# Tuning a helical minibinder against a bacterial DUF5678 protein

The surface that the binder covers on its target, a bacterial DUF5678 domain-containing protein, combines a strand, two helices and nearby loops. Methionine, leucine and aromatic side chains lie among polar groups here, and the 81-residue minibinder meets them mainly with its first helix.

Target sequence: MKLPTTNEEMEAIYNRYVKPLEGQYWGKFVAVCLDGRVLLGDDELQLFQEALHQFGSGNFVMMRVGLKAVGKIR

Starting binder: MTEEEKEQFVQAILQSVQWQLPDPEKEPFQEIYDKALESEDGDLEELLELLEELIEEVDNEDAKIILEDLYETIKELVESQ

A model of the two together, with the target as the first chain:
Amino acid sequence: MKLPTTNEEMEAIYNRYVKPLEGQYWGKFVAVCLDGRVLLGDDELQLFQEALHQFGSGNFVMMRVGLKAVGKIR
Amino acid sequence: MTEEEKEQFVQAILQSVQWQLPDPEKEPFQEIYDKALESEDGDLEELLELLEELIEEVDNEDAKIILEDLYETIKELVESQ
């Protein structure tokens, strides 16, 4: 599979796989495999390295659960 | 953490930020993103300078926070060597 190339493709991925997580995992970083598997974490770099290991280069995107200035608004 | 992994990480978070930004801020950020893609040798210091300039110009609070988080993430990569 291949990474999304447009904002619309990123939006579709978010709505399909990340939107359902908002109620429980707001503010978490998420790595979304193109086949729908997800990993969640509090450390963006550490999560990326885990996703690279589990999903492979070019097979996932990085996002954050919740769109509003996540992680910095307290 | 190899140079290749750092480059892949930076590209991934830039793509995420490009999607996340409000529409008015996407356009000036796209210019930064395009420059980062052309500079494969890890010219992260130039990226930090460009981000700092954009952050100063942005009035939207949500966009500013997104860009500041990105700036700090890249700055830590530069400092961690």
């Amino acid at each position: 599979m291949k990474l999304p190339t447009t904002n619309e493709e990123m939006e579709a991925i978010y709505n399909r796989y990340v939107k359902p997580l908002e109620g429980q995992y707001w503010g978490k970083f998420v790595a979304v495999c193109l086949d729908g598997r997800v990993l969640l974490g509090d450390d963006e770099l550490q999560l990326f390295q885990e996703a690279l290991h589990q999903f492979g280069s070019g097979n996932f995107v990085m996002m954050r659960v919740g769109l509003k200035a996540v992680g910095k608004i307290r | 953490m190899t140079e290749e992994e750092k480059e892949q990480f930076v590209q991934a978070i830039l793509q995420s930020v490009q999607w996340q930004l409000p529409d008015p801020e996407k356009e000036p950020f796209q210019e930064i993103y395009d420059k980062a893609l052309e500079s494969e040798d890890g010219d992260l210091e130039e990226l930090l300078e460009l981000l700092e300039e954009l952050i100063e110009e942005v009035d939207n609070e949500d966009a500013k926070i997104i860009l500041e988080d990105l700036y700090e993430t890249i700055k830590e990569l530069v400092e961690s060597q």

All structures and outcomes here are computed rather than measured, and real binding may differ. Each variant is made from and compared with the template, the best design so far, and its mutations are carried forward only where stated. Residues belong to the binder unless identified as the target's.

## E53N+I65M

E53, in helix 3, has no stable contact with the target, while I65, in helix 4, rests against target K72. According to the prediction, this variant binds about as well as the template. Neither new residue holds a contact, and W19 stops packing against target E11. The contact with target K72 appears dispensable.

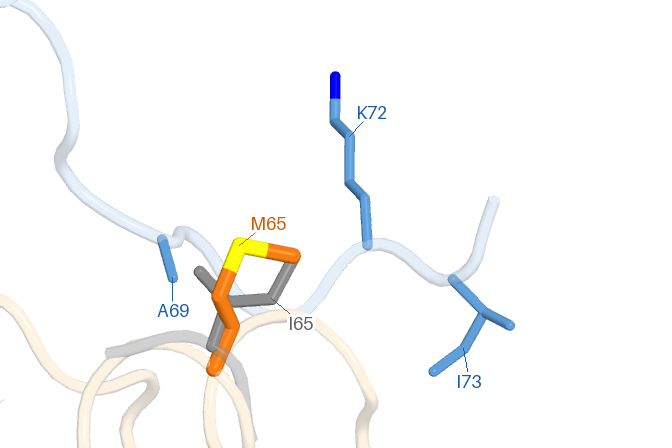
I65M is shown with the old side chain in gray, the new one in orange, and target A69, K72 and I73 in blue. Only one of the repeated predictions is pictured each time, with dashes for its possible hydrogen bonds; the text counts only contacts that most of the models share.

## F9L+L77I

F9, in helix 1, lies against target E44, L45 and F48, whereas L77, in helix 4, makes no lasting contact. Predicted affinity falls steeply relative to the template. L9 keeps target L45 and F48 but loses E44, and W19 loses target M63, although I77 gains target L45 and M1 gains target Q49. Leucine may be a poor substitute for the broad aromatic ring, but either mutation could contribute.

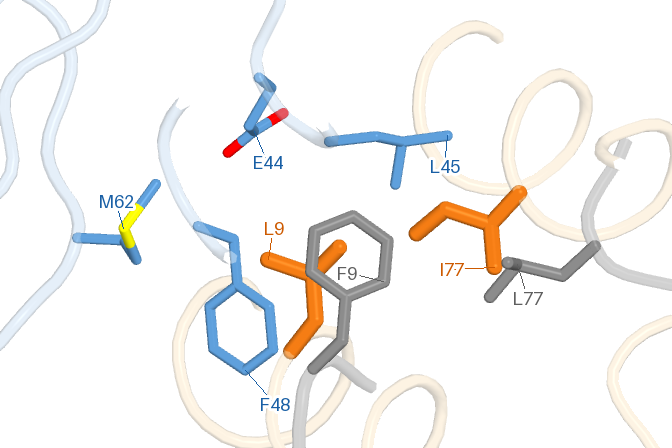
F9L+L77I is shown with target E44, L45, F48 and M62.

## Q15W

Q15, in helix 1, hydrogen-bonds to the backbone of target P4 and touches target M10. In the model, Q15W seems to leave complex formation essentially unaffected. Tryptophan gives up the hydrogen bond but covers target T5, T6 and M10, so wider packing may compensate.

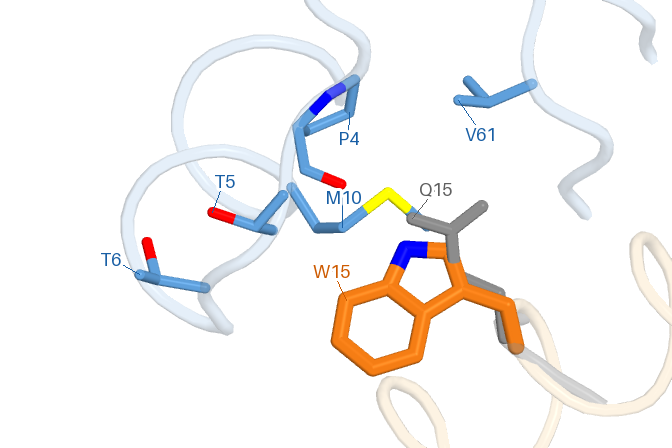
Q15W is shown with target P4, T5, T6, M10 and V61.

## I13L+K26M

I13, in helix 1, packs against target E44, and K26, in helix 2, grazes target N7. By the model's reckoning, the variant is a weaker binder than the template. L13 still meets target E44, while M26 has no stable partner. These small differences do not explain the loss or show which mutation causes it.

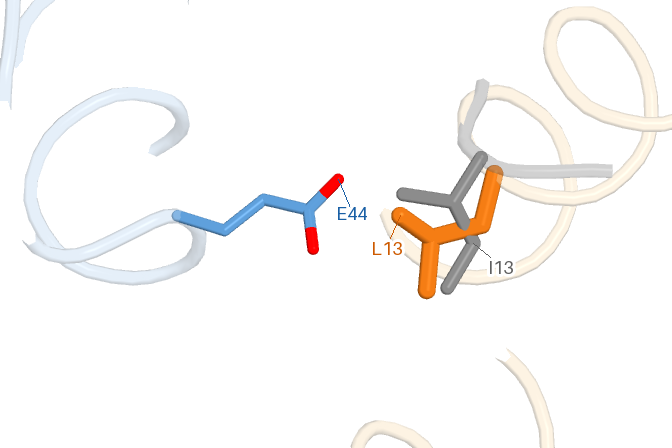
I13L is shown with target E44.

## E5P+Q8S

Early in helix 1, E5 touches target L52 and Q8 hydrogen-bonds to target S57. E5P+Q8S is expected to weaken the complex. Both interactions disappear, S8 only brushes target F48, and M1 loses target L45. Serine may be too short, and proline, which lacks a backbone amide hydrogen, may disturb the start of the helix.

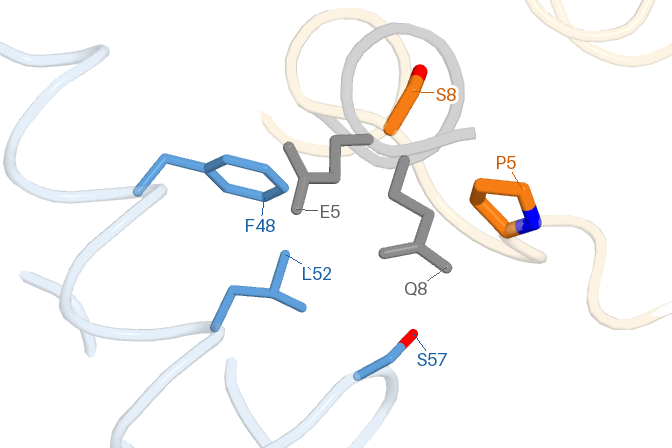
E5P+Q8S is shown with target F48, L52 and S57.

## S16N

S16, in helix 1, hydrogen-bonds to the backbone of M62 in the target's strand. According to the prediction, the S16N variant binds better than the template. Asparagine trades that bond for packing against target M62, which A12 now touches too. The larger side chain probably fits the space above the strand more closely. This variant becomes the template.

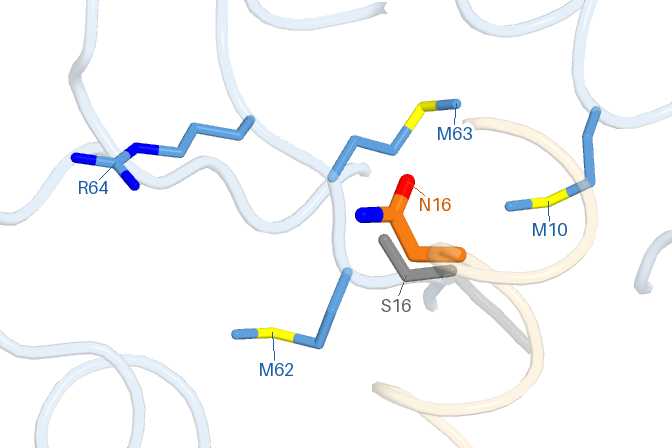
S16N is shown with target M10, M62, M63 and R64.

## F9H+N16S

This pair replaces F9, which covers target E44, L45 and F48, and returns N16, beside target M62, to serine. Computed affinity falls sharply. The model cannot place the binder reliably, so no new contacts can be described. The variant both undoes a favorable mutation and puts a polar ring at a largely hydrophobic site, and each may contribute.

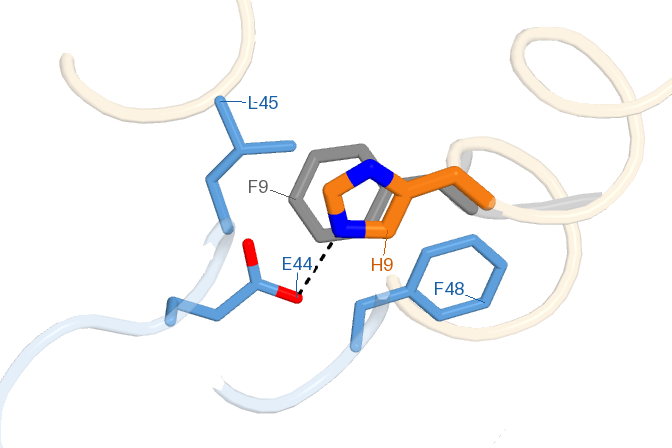
F9H is shown with target E44, L45 and F48.

## E5D+Q8E

In the template, E5 lies against target L52 and Q8 forms a hydrogen bond with target S57. In the model, E5D+Q8E seems to favor complex formation. D5 retains target L52. E8 keeps the hydrogen bond, adds another to the backbone of target G58, and packs against target F48 and S57.

A carboxylate can accept hydrogen bonds through both oxygens, which may suit this target loop. The new contacts point to position 8, but neither mutation is tested alone. Both join S16N in the template.

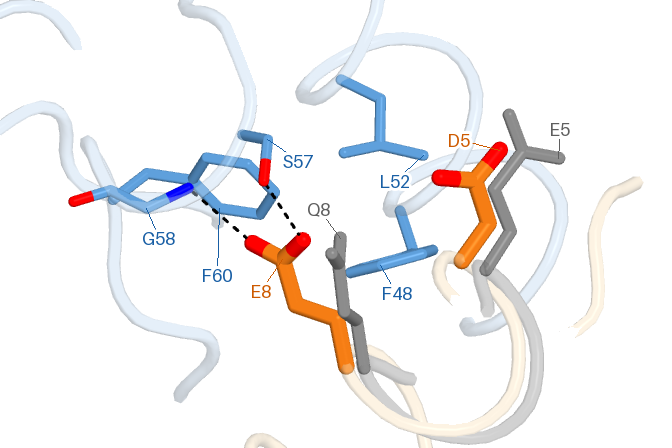
E5D+Q8E is shown with target F48, L52, S57, G58 and F60.

## F9H

Here F9, the partner of target E44, L45 and F48, changes alone. By the model's reckoning, the variant is a far weaker binder than the template. Histidine touches all three residues and even hydrogen-bonds to target E44, while M1 loses target L45. The added bond apparently cannot repay the cost of setting a smaller, polar ring against leucine and phenylalanine.

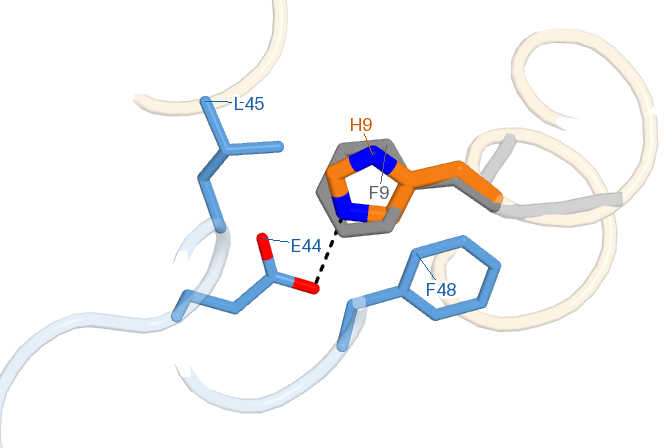
F9H is shown with target E44, L45 and F48.

## M1T

M1, in the loop before helix 1, contacts target L45, F48 and Q49 in the current template. M1T is expected to weaken the complex. Threonine holds none of these contacts, suggesting that it takes a long, flexible, nonpolar side chain to reach this target helix.

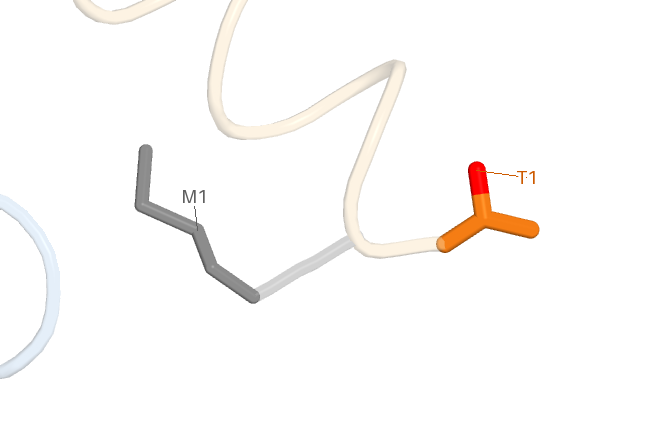
M1T is shown with the old binder laid onto the new pose and no target residue near enough to draw.

## Q20L

Q20, late in helix 1, rests against L67 in a target loop. According to the prediction, the Q20L variant binds much worse than the template. The binder shifts: L20 meets target K68 and A69, I13 gains target M62, and I66 takes over target L67. The new arrangement is presumably a poorer fit, a reminder that added contacts need not improve an interface.

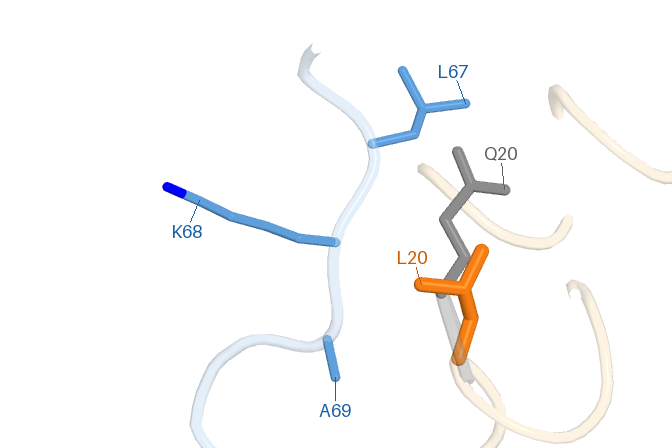
Q20L is shown with target L67, K68 and A69.

## E31K

E31, in helix 2, has no persistent target contact, and this mutation reverses its charge. Predicted affinity stays roughly level. Lysine finds no partner either, as is plausible for a position outside the interface.

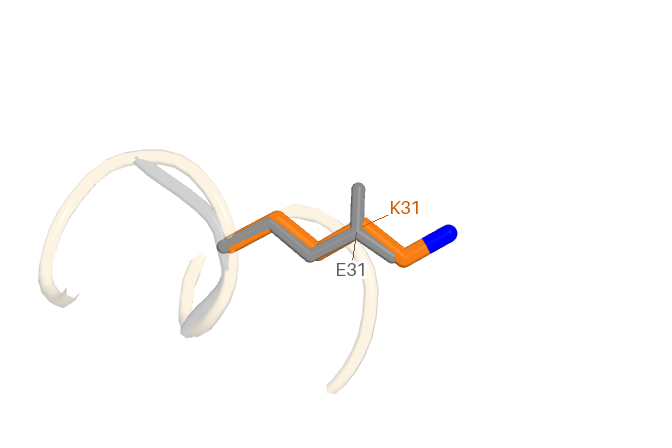
E31K is shown with no target residue near enough to draw.

## Q15S

Q15 spans the gap to the backbone of target P4 and lies against target M10. In the model, Q15S seems to disfavor complex formation. Serine loses the hydrogen bond and only skims target T5 and M10, although K26 now packs against target N7. Unlike tryptophan, serine probably has too little bulk to offset the lost bond.

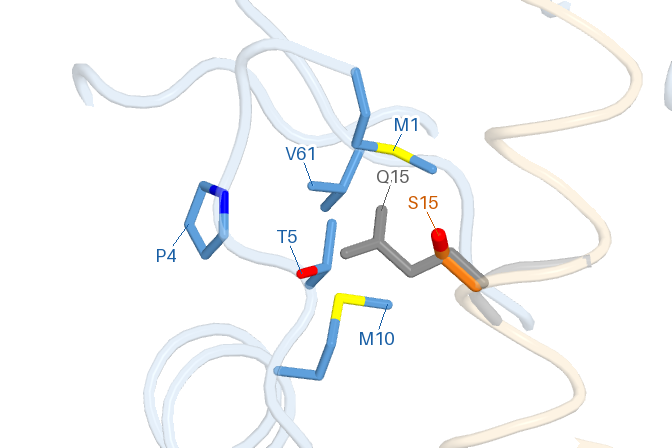
Q15S is shown with target M1, P4, T5, M10 and V61.

## I13N

I13 presents a branched, nonpolar side chain to target E44. By the model's reckoning, the I13N variant binds more weakly than the template. Asparagine hydrogen-bonds to target E44 and D62 gains target K72, but N16 loses target M62. Isoleucine's shape may help seat the helix, an interpretation that also fits I13L+K26M.

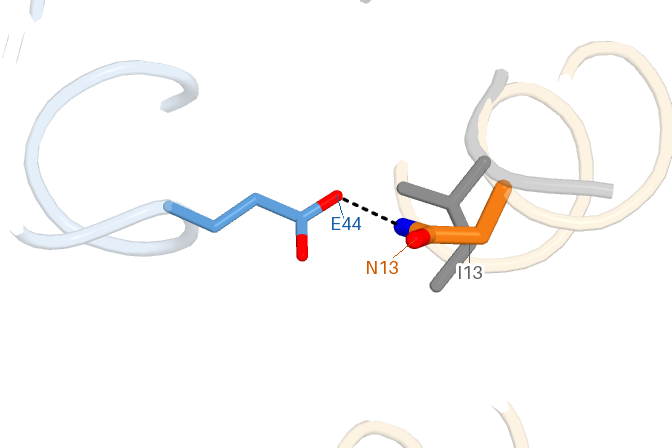
I13N is shown with target E44.

## N16R+D62E

N16 sits against target M62 and M63, while D62, in helix 4, grazes target I73 and R74. N16R+D62E is expected to leave the strength of the complex about the same. R16 keeps both methionines, reaches target F29 and forms a salt bridge with target E44, and E62 brushes target A69 and V70. Meanwhile, W19 loses its packing against target N7 and E11, so gains and losses may cancel.

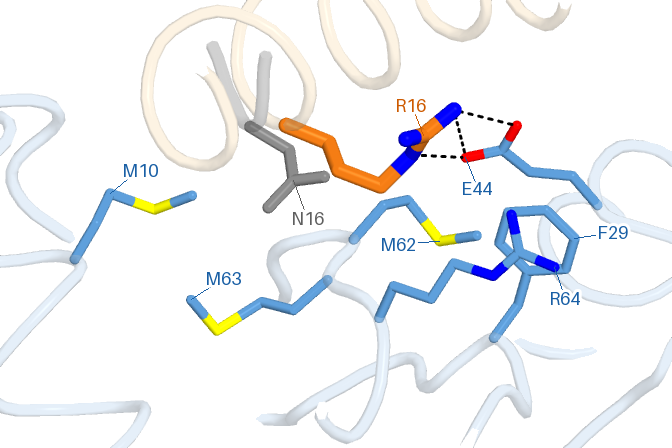
N16R is shown with target M10, F29, E44, M62, M63 and R64.

## Q15A

This mutation trims Q15, the partner of target P4 and M10, to a methyl side chain. According to the prediction, the variant binds worse than the template. Alanine makes no hydrogen bond to target P4 and scarcely reaches target M10. Taken with serine and tryptophan, it suggests that reach matters more here than any particular functional group.

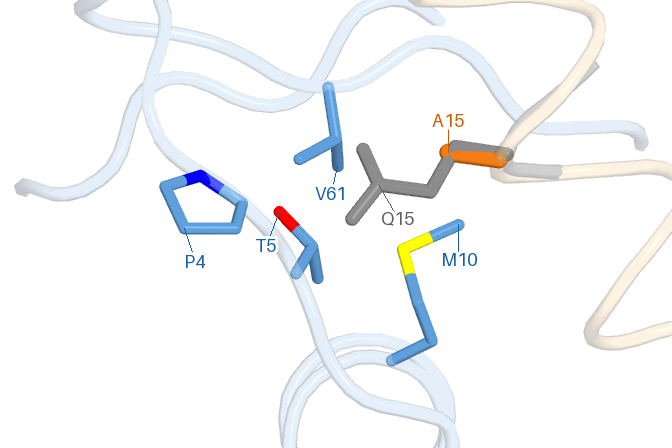
Q15A is shown with target P4, T5, M10 and V61.

## D62S

D62 makes only glancing contact with target I73 and R74. For the D62S variant, computed affinity stays close to the template's. Serine lightly touches target A69, and this peripheral position does not appear to need a negative charge.

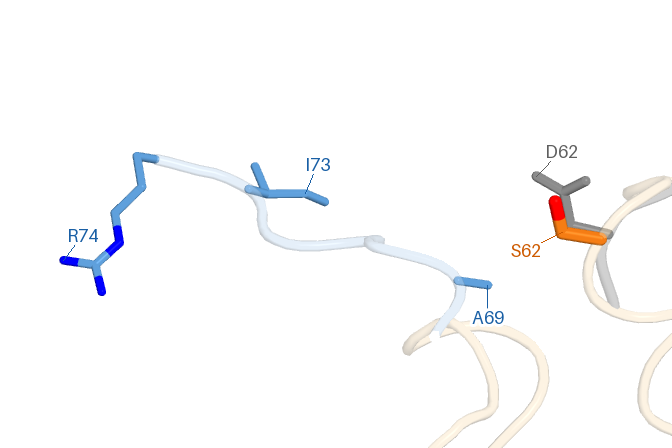
D62S is shown with target A69, I73 and R74.

## A12I+K26L

A12, in helix 1, fits against target M62, and K26 just reaches target N7. In the model, A12I+K26L seems to make complex formation less favorable. I12 contacts target F48, F60 and M62, while L26 still grazes target N7. Isoleucine may crowd a space suited to alanine. However, both variants that replace K26 fare worse, so a role for the lysine cannot be excluded.

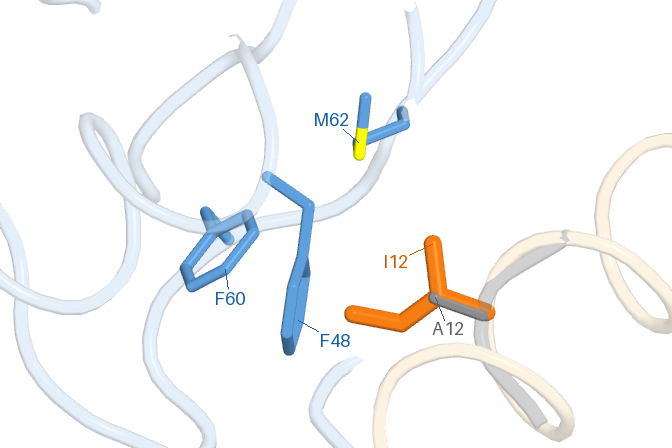
A12I is shown with target F48, F60 and M62.

## W19A

W19, in helix 1, spreads across target N7, M10, E11, Y14, M63 and K68, and hydrogen-bonds to target E11. W19A is expected to weaken the complex greatly. No reliable binding arrangement emerges. The indole probably anchors the binder by bridging a target helix and strand, offering a broad surface and a hydrogen-bond donor that a methyl group cannot supply.

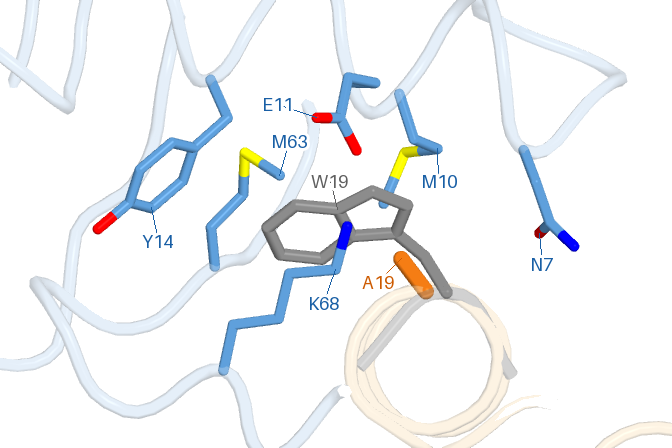
W19A is shown laid onto the earlier design's pose, with target N7, M10, E11, Y14, M63 and K68.

## E5D+Q8E+S16N and the target's preferences

The best design overall carries E5D+Q8E+S16N. It is predicted to bind better than the starting design, with a confidently modelled interface.

Final binder: MTEEDKEEFVQAILQNVQWQLPDPEKEPFQEIYDKALESEDGDLEELLELLEELIEEVDNEDAKIILEDLYETIKELVESQ

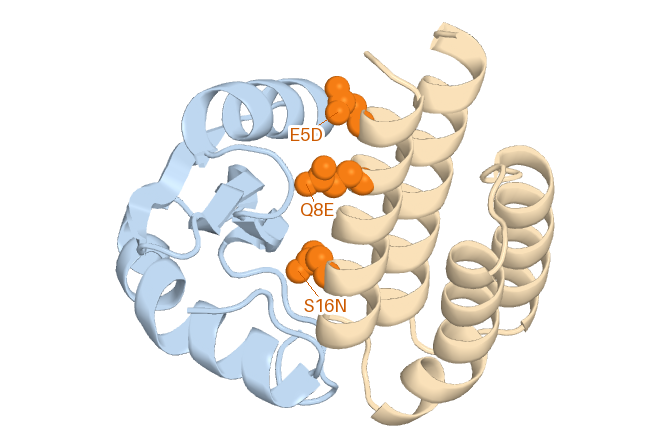
The final complex is shown with the target in pale blue, the binder in pale orange, and the side chains of E5D+Q8E+S16N as orange spheres.

The predictions favor a helix held by two aromatic anchors: phenylalanine at position 9, against target L45 and F48, and tryptophan at position 19, around target M10, Y14 and M63. They also favor keeping glutamine at position 20, beside target L67. Replacing any of these three alone carries a large predicted cost in the variants examined.

Around the anchors, the model prefers a long nonpolar methionine at position 1, isoleucine at 13, and enough length at 15 to reach target M10. Asparagine improves on serine at 16, and the acidic pair D5 and E8 suits the patch around target L52, S57 and G58. Keeping position 12 small is a more tentative preference. P22 against target V70 and a salt bridge from D69 to target R64 complete the interface, though neither is tested, while positions 31, 53, 62 and 65 tolerate the changes tried.

The predictions argue against shortening side chains that must reach the target, and against exchanging nonpolar packing at positions 9 and 13 for a hydrogen bond to target E44.